Interviewer: The target is a carrier domain-containing protein from Corynebacterium, with this sequence: MADLIDEVRARVAALLDLDPGEVAEDAHLPDLGLDSVQLMEIETMLRDAGADVDVADLAEEQTLAAWRALLAH

The binder is a nanobody, which starts as: QVQLVESGGGLVQAGGSLRLSCAASGYTSSITAIGWFRQAPGKEREGVAAMNSRGDSTLYADSVKGRFTISRDKGKNTVYLQMDSLKPEDTATYYCAALVYDSYGNTVDQWGQGTQVTVSS

Folding the sequences together gives this model.
Amino acid sequence: MADLIDEVRARVAALLDLDPGEVAEDAHLPDLGLDSVQLMEIETMLRDAGADVDVADLAEEQTLAAWRALLAH
Amino acid sequence: QVQLVESGGGLVQAGGSLRLSCAASGYTSSITAIGWFRQAPGKEREGVAAMNSRGDSTLYADSVKGRFTISRDKGKNTVYLQMDSLKPEDTATYYCAALVYDSYGNTVDQWGQGTQVTVSS
């Protein structure tokens, strides 16, 4: 379960052409360049892994920290 | 390997409506998400509306919620943006964009050339 957020960090980094270490836990992902189409891909990844989230939840606060809290359910 | 062509832009009075179309061709089964972006002169490009490839999730910018609707034509590779209650601040070049897998699992953004929407007061 904690491993899923590490997979999300890696996926975000790949989408943005960054190293995973460049995606800080509290970084505002739109400021790093994450756009709405890429956010849809993150939702798809999470739902395929069995997480009960939707894109509106992800969009509310776009940080890995906020998404970690969503996934703790 | 995916081509996107926008159409439907034009000049419209405030309060009016337009429908933009984005026709996708080529290896369209590789599209994972698709959406509309806009850019006004001197401003950063912003996302307007997006939809996943299944069509069961959509996202809108707060500035367009309740006025714009993204949809697609089942059995065809065309995505639409219905824009109602248009305002002068909606004036921009509108782009269709898709996130596409290649055969190695890499993702690539594909962009159309844009269509101009001008809303006069």
């Amino acid at each position: 379960m904690a491993d899923l957020i590490d997979e999300v960090r890696a996926r975000v980094a790949a989408l943005l052409d960054l190293d995973p270490g460049e995606v800080a836990e509290d970084a505002h992902l739109p400021d790093l360049g994450l756009d709405s189409v890429q956010l849809m891909e993150i939702e798809t990844m999470l739902r395929d892994a069995g997480a009960d989230v939707d894109v509106a939840d992800l969009a509310e606060e776009q940080t890995l920290a906020a998404w970690r809290a969503l996934l703790a359910h | 390997q995916v081509q996107l062509v926008e159409s439907g832009g034009g000049l419209v009075q405030a309060g009016g409506s337009l429908r933009l179309s984005c026709a996708a061709s080529g290896y369209t089964s590789s599209i994972t998400a698709i959406g509309w972006f806009r850019q006004a002169p001197g401003k950063e490009r912003e996302g307007v509306a997006a939809m996943n490839s299944r069509g069961d999730s959509t996202l809108y910018a707060d500035s367009v919620k309740g006025r714009f609707t993204i949809s697609r034509d089942k059995g065809k590779n065309t995505v639409y943006l219905q824009m109602d209650s248009l305002k002068p601040e909606d004036t921009a070049t509108y782009y269709c964009a898709a996130l596409v897998y290649d055969s190695y699992g890499n993702t690539v953004d594909q962009w159309g050339q844009g269509t101009q929407v001008t809303v006069s007061s």

With each chain numbered sequentially, not by an antibody scheme, where do they meet?

Designer: At a mostly helical site. The target's Leu15, Val37, Met40 and Val55 offer nonpolar surface among charged residues such as Asp35, Glu41, Glu43, Arg47 and Asp48. The nanobody meets it with its binding loops, CDR1, CDR2 and CDR3, and its framework Phe37. All structures and outcomes here are computed, and none has been tested by experiment.

Interviewer: What does threonine 107 to isoleucine do in the binder's CDR3?

Designer: That design ranks better and becomes the baseline. Threonine only grazes the target's Leu15, whereas isoleucine rests against Arg11, Leu15 and Glu41, probably because a larger nonpolar side chain suits the leucine and the carbon stems of its charged neighbours. Elsewhere, binder Ala50 and Leu99 gain contact with target Val37, and binder Asp109 no longer sits close to the like-charged target Asp35.

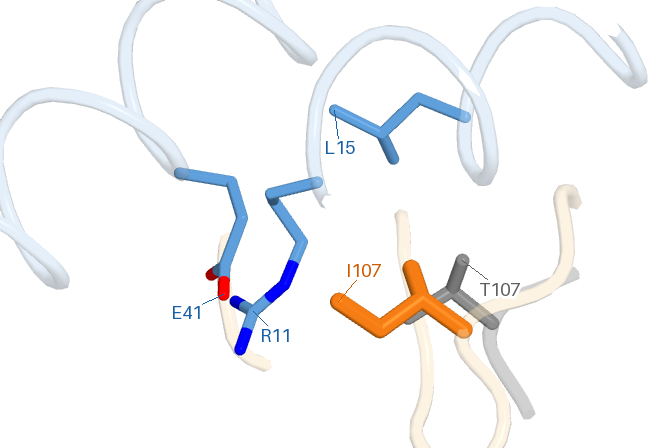
Threonine 107 to isoleucine, with the old side chain in gray, the new one in orange, and target Arg11, Leu15 and Glu41 in blue. Only one of the repeated predictions is pictured each time, with dashes for its possible hydrogen bonds; the text goes by what most predictions agree on, which may be fewer bonds.

Interviewer: And threonine 32 to leucine, in CDR1?

Designer: It ranks far worse than the baseline. Threonine lies against the target's Glu41 and hydrogen-bonds to it. Leucine's side chain cannot make that bond, which may be why the model finds no reliable placement for this design.

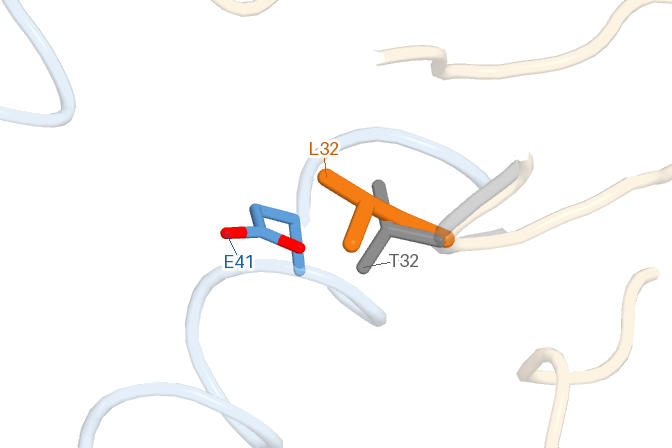
Threonine 32 to leucine, overlaid on the earlier pose beside target Glu41.

Interviewer: How about serine 57 to threonine, in CDR2?

Designer: The predicted effect is strongly negative. Serine touches the target's Met40 and hydrogen-bonds to Glu43 and Arg47, while the threonine design has no dependable pose. Since threonine keeps a hydroxyl, its extra methyl may crowd the site or turn that hydroxyl away.

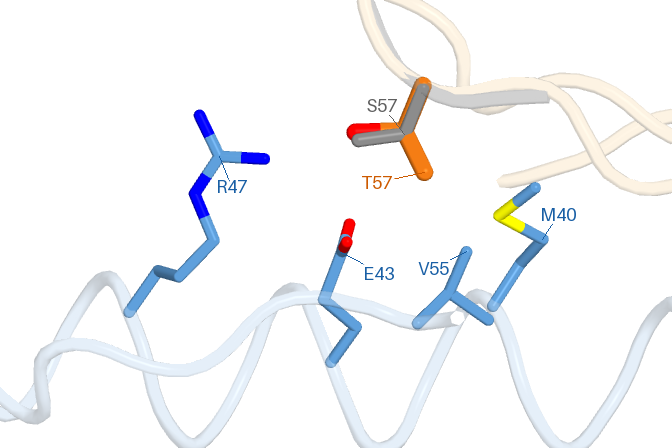
Serine 57 to threonine, overlaid on the earlier pose with target Met40, Glu43, Arg47 and Val55.

Interviewer: What about serine 57 to tryptophan?

Designer: That is predicted to diminish binding greatly. A bulky ring system replaces the small hydroxyl beside target Glu43 and Arg47. Lack of room is plausible, though the new structure is too uncertain to show it.

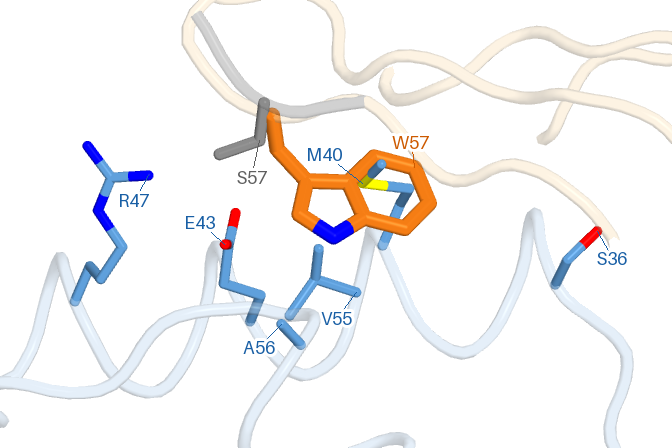
Serine 57 to tryptophan, overlaid on the earlier pose near target Met40, Glu43 and Arg47.

Interviewer: In CDR3, what happens with leucine 99 to arginine?

Designer: The design is much less likely to bind, by the model. Leucine nestles among the target's Leu15, Val37, Gln38 and Glu41. Arginine could in principle pair with that glutamate, but no convincing arrangement emerges. I infer that this spot needs compact nonpolar packing.

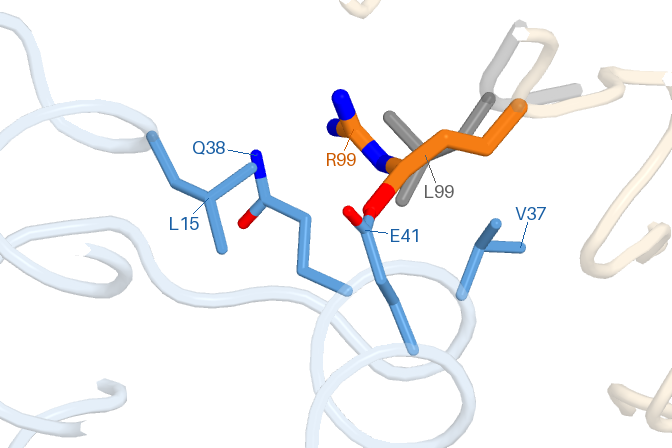
Leucine 99 to arginine, with target Leu15, Val37, Gln38 and Glu41.

Interviewer: And aspartate 56 to tryptophan, in CDR2?

Designer: It ranks worse, so aspartate stays. Aspartate forms a salt bridge with the target's Arg47. Tryptophan instead lies against Glu43, Thr44 and Arg47, and binder Ile107 loses contact with target Arg11. The added surface apparently does not repay those losses.

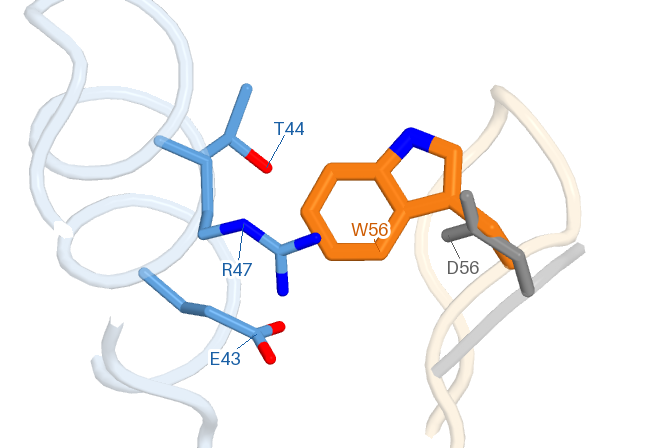
Aspartate 56 to tryptophan, with target Glu43, Thr44 and Arg47.

Interviewer: How does alanine 50 to valine fare, in the same loop?

Designer: It is predicted to be very harmful. Alanine fits against the target's Ser36, Val37 and Met40, and with valine the binder cannot be placed with confidence. The space may hold a methyl group and little more.

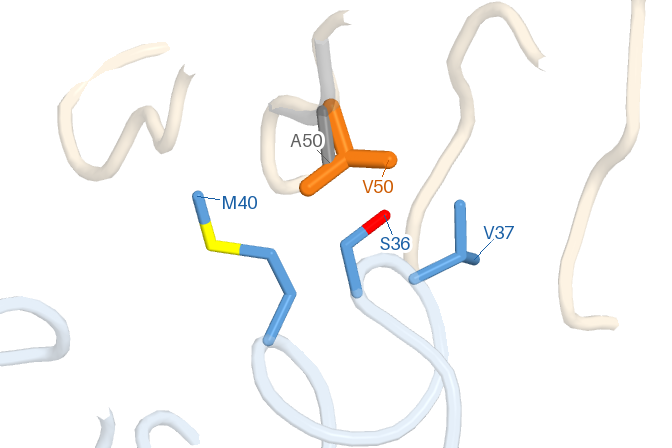
Alanine 50 to valine, overlaid on the earlier pose with target Ser36, Val37 and Met40.

Interviewer: What of leucine 59 to arginine, also in CDR2?

Designer: That design ranks far worse. Leucine makes a nonpolar contact with the target's Val55. Arginine's contacts are unresolved, but a long, charged side chain is probably a poor partner for valine.

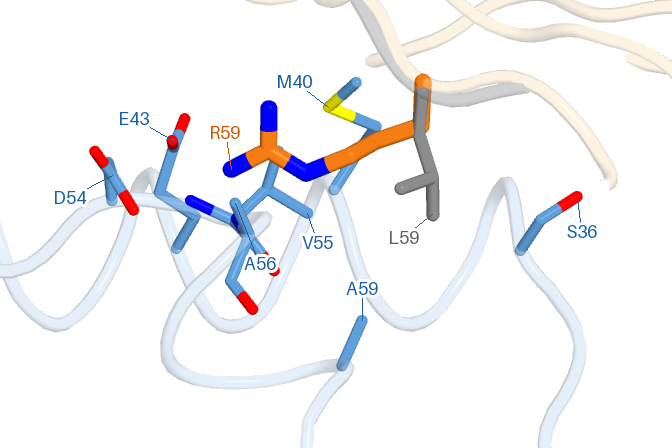
Leucine 59 to arginine, overlaid on the earlier pose near target Met40, Val55 and Ala59.

Interviewer: And serine 57 to arginine?

Designer: The substitution is predicted to diminish binding sharply. Serine's hydrogen bonds to target Glu43 and Arg47 give way to an uncertain pose. Although Glu43 offers an opposite charge, arginine's size and the nearby positive Arg47 may count against it.

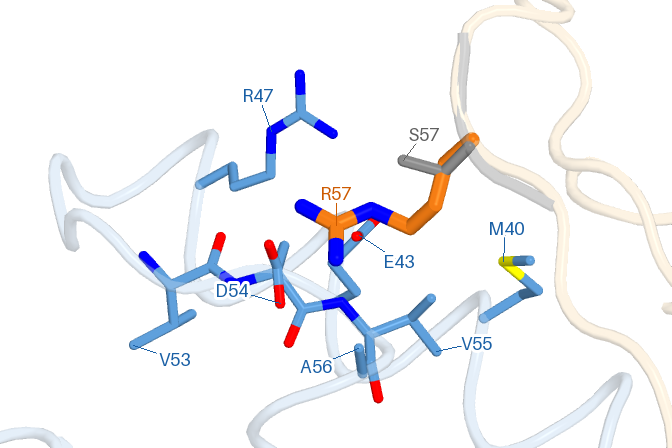
Serine 57 to arginine, overlaid on the earlier pose near target Met40, Glu43 and Arg47.

Interviewer: What does isoleucine 107 to proline do?

Designer: It is predicted to boost binding, and Pro107 enters the baseline. Isoleucine touches the target's Arg11, Leu15 and Glu41, while proline sits against Ala14 and Leu15. Binder Tyr101 gains packing against target Glu41, though binder Leu99 loses target Val37 and Gln38, and binder Asp109 is again near target Asp35. These mixed changes don't explain the gain by themselves. Proline may stiffen CDR3 while keeping a nonpolar face toward Leu15.

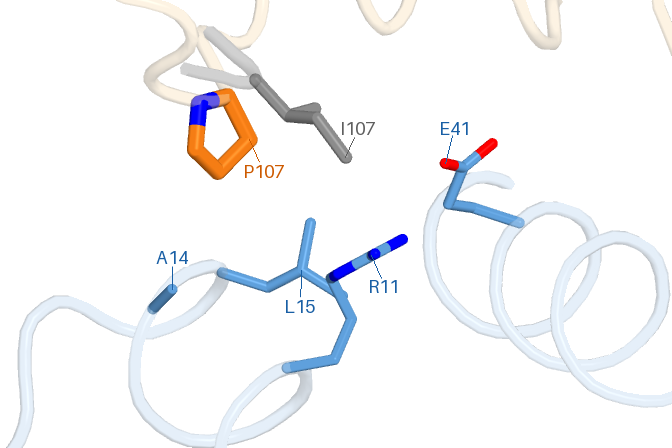
Isoleucine 107 to proline, with target Arg11, Ala14, Leu15 and Glu41.

Interviewer: From that baseline, what about glycine 35 to tyrosine, in CDR1?

Designer: It ranks far worse. Glycine only brushes the target's Val37, yet a light contact need not mean spare room. The tyrosine design yields no trustworthy pose, perhaps because the ring obstructs the target's approach.

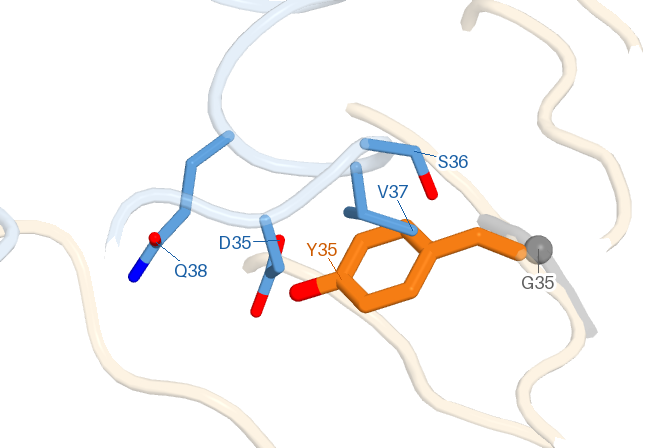
Glycine 35 to tyrosine, overlaid on the earlier pose with target Asp35, Ser36, Val37 and Gln38.

Interviewer: How does serine 57 to asparagine turn out?

Designer: By the model, the design is far less likely to bind. In this baseline serine hydrogen-bonds to the target's Glu43. Asparagine can form hydrogen bonds too, but its design has no settled placement, suggesting that size and geometry matter as well as polarity.

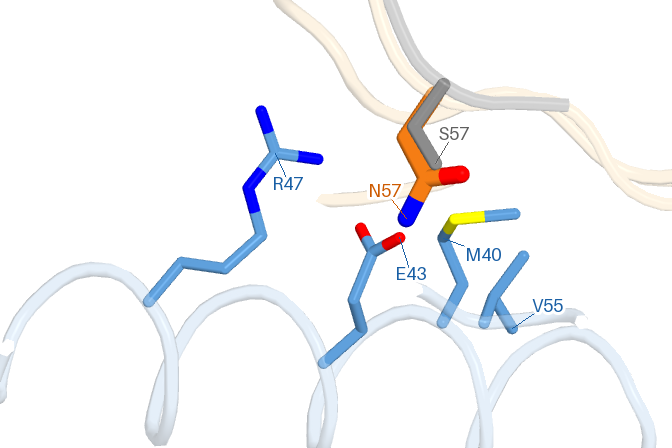
Serine 57 to asparagine, overlaid on the earlier pose with target Met40, Glu43, Arg47 and Val55.

Interviewer: And threonine 32 to asparagine?

Designer: The predicted effect is large and negative. Threonine hydrogen-bonds to the target's Glu41, whereas asparagine keeps no consistent contact with the target. Together with the leucine result, that points to a need for threonine's particular shape and hydroxyl position.

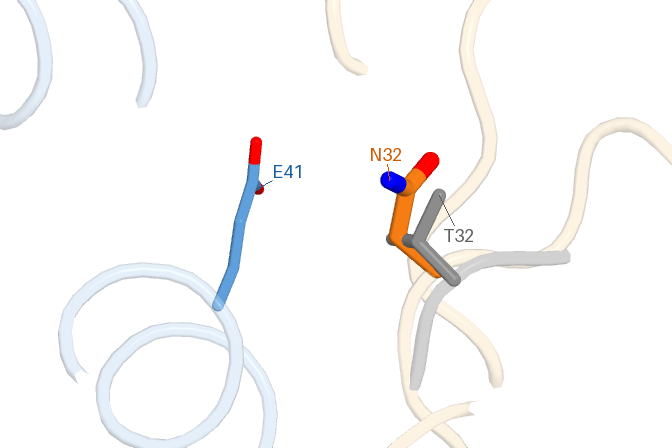
Threonine 32 to asparagine, with target Glu41.

Interviewer: What happens with leucine 59 to lysine?

Designer: It is predicted to be very harmful. Leucine leans on the target's Val55, and the lysine design cannot be positioned reliably. As with arginine, the likely cost is putting a flexible positive side chain at a nonpolar contact.

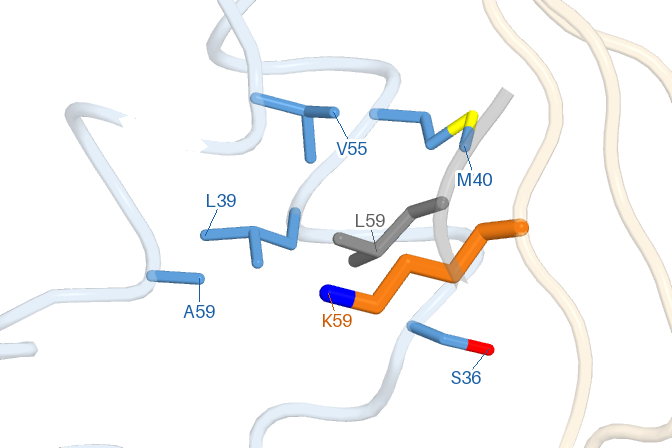
Leucine 59 to lysine, with target Ser36, Leu39, Met40, Val55 and Ala59.

Interviewer: And glycine 35 to arginine?

Designer: That ranks far worse than the baseline. Glycine's faint contact with target Val37 gives way to an unresolved interface, despite the acidic target Asp35 nearby. Tyrosine and arginine differ chemically but share bulk, so crowding is the simplest inference.

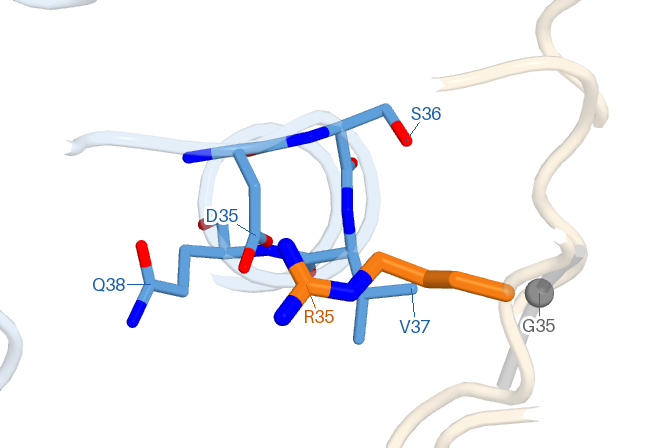
Glycine 35 to arginine, overlaid on the earlier pose with target Asp35, Ser36, Val37 and Gln38.

Interviewer: What does serine 57 to arginine do now that Pro107 is present?

Designer: Again, it is predicted to diminish binding greatly. Serine bonds to target Glu43, and arginine produces no credible pose to replace that arrangement. The penalty appears with either isoleucine or proline at binder position 107, so its cause is probably local.

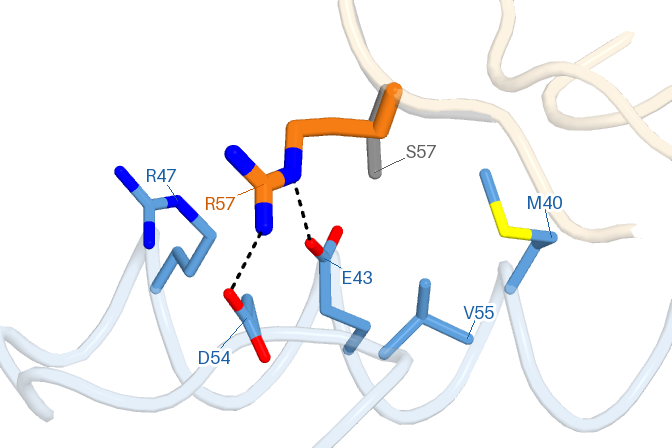
Serine 57 to arginine, with target Met40, Glu43, Arg47, Asp54 and Val55.

Interviewer: How about tyrosine 101 to phenylalanine, in CDR3?

Designer: The design ranks far worse. Tyrosine hydrogen-bonds to the target's Arg11 and Glu41 and also rests against Glu41. Phenylalanine lacks only the hydroxyl, yet the model loses confidence in the pose, suggesting that this group helps anchor the loop.

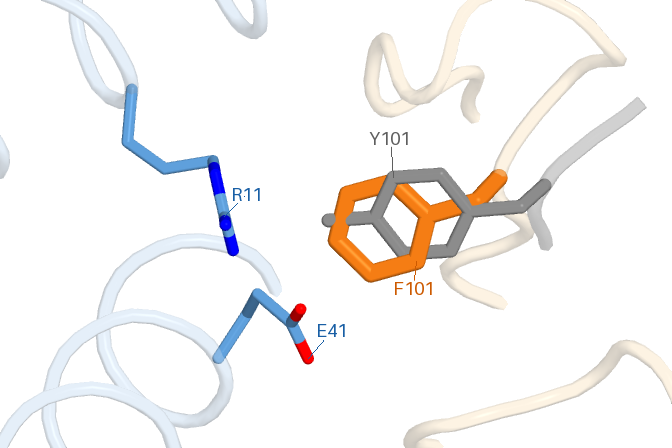
Tyrosine 101 to phenylalanine, overlaid on the earlier pose with target Arg11 and Glu41.

Interviewer: And aspartate 109 to lysine, in the same loop?

Designer: It is predicted to be helpful, and Lys109 joins the baseline. Aspartate puts a negative charge near the target's Asp35. Lysine forms a salt bridge with that residue and lies against target Val37, although binder Ala50 loses its own Val37 contact. Turning repulsion into attraction probably explains much of the gain.

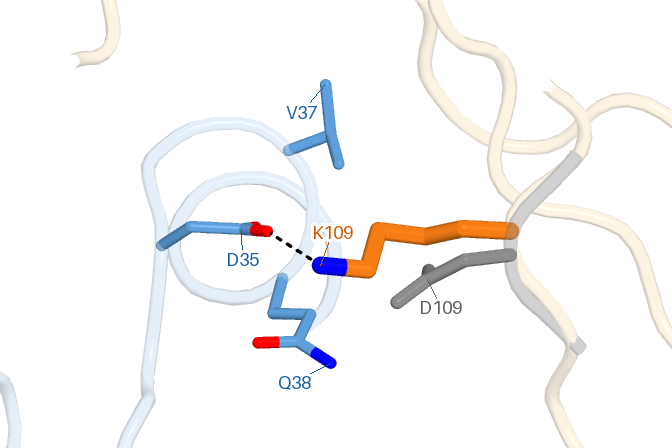
Aspartate 109 to lysine, with target Asp35, Val37 and Gln38.

Interviewer: Which design ranks best overall?

Designer: The one carrying threonine 107 to proline and aspartate 109 to lysine. It ranks far better than the start, and its predicted interface is moderately confident. Its sequence is: QVQLVESGGGLVQAGGSLRLSCAASGYTSSITAIGWFRQAPGKEREGVAAMNSRGDSTLYADSVKGRFTISRDKGKNTVYLQMDSLKPEDTATYYCAALVYDSYGNPVKQWGQGTQVTVSS

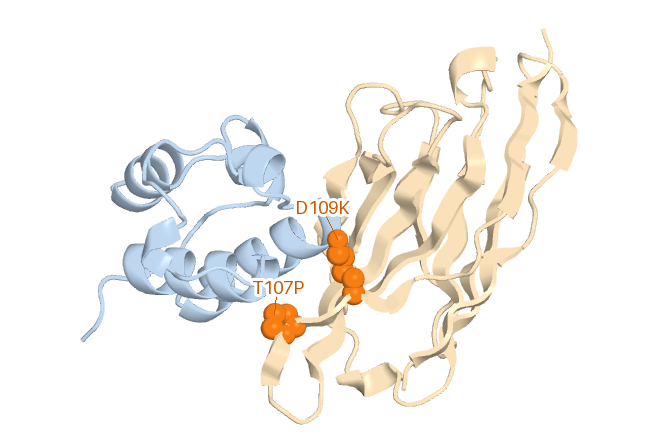
The whole final complex, with the target in pale blue, the binder in pale orange, and binder Pro107 and Lys109 as orange spheres.

Interviewer: So what does this target want from a binder?

Designer: In CDR3, the predictions favor a nonpolar residue at 107 facing target Leu15, with proline ahead of isoleucine, and a positive lysine at 109 opposite target Asp35. They favor keeping the binder's hydroxyl-bearing residues: Thr32 and Tyr101 toward target Glu41, and the small Ser57 toward target Glu43. Binder Asp56 suits target Arg47, while binder Leu59 and Leu99 cover target Val55 and Leu15, respectively. The binder's Ala33, Phe37, Asn52 and Arg54 also make contact, but no substitution tests them.

The predictions argue against extra bulk at binder positions 35, 50 and 57, and against positive charges in place of those leucines. At the hydrogen-bonding positions, they disfavor even close relatives, such as threonine for Ser57 or phenylalanine for Tyr101.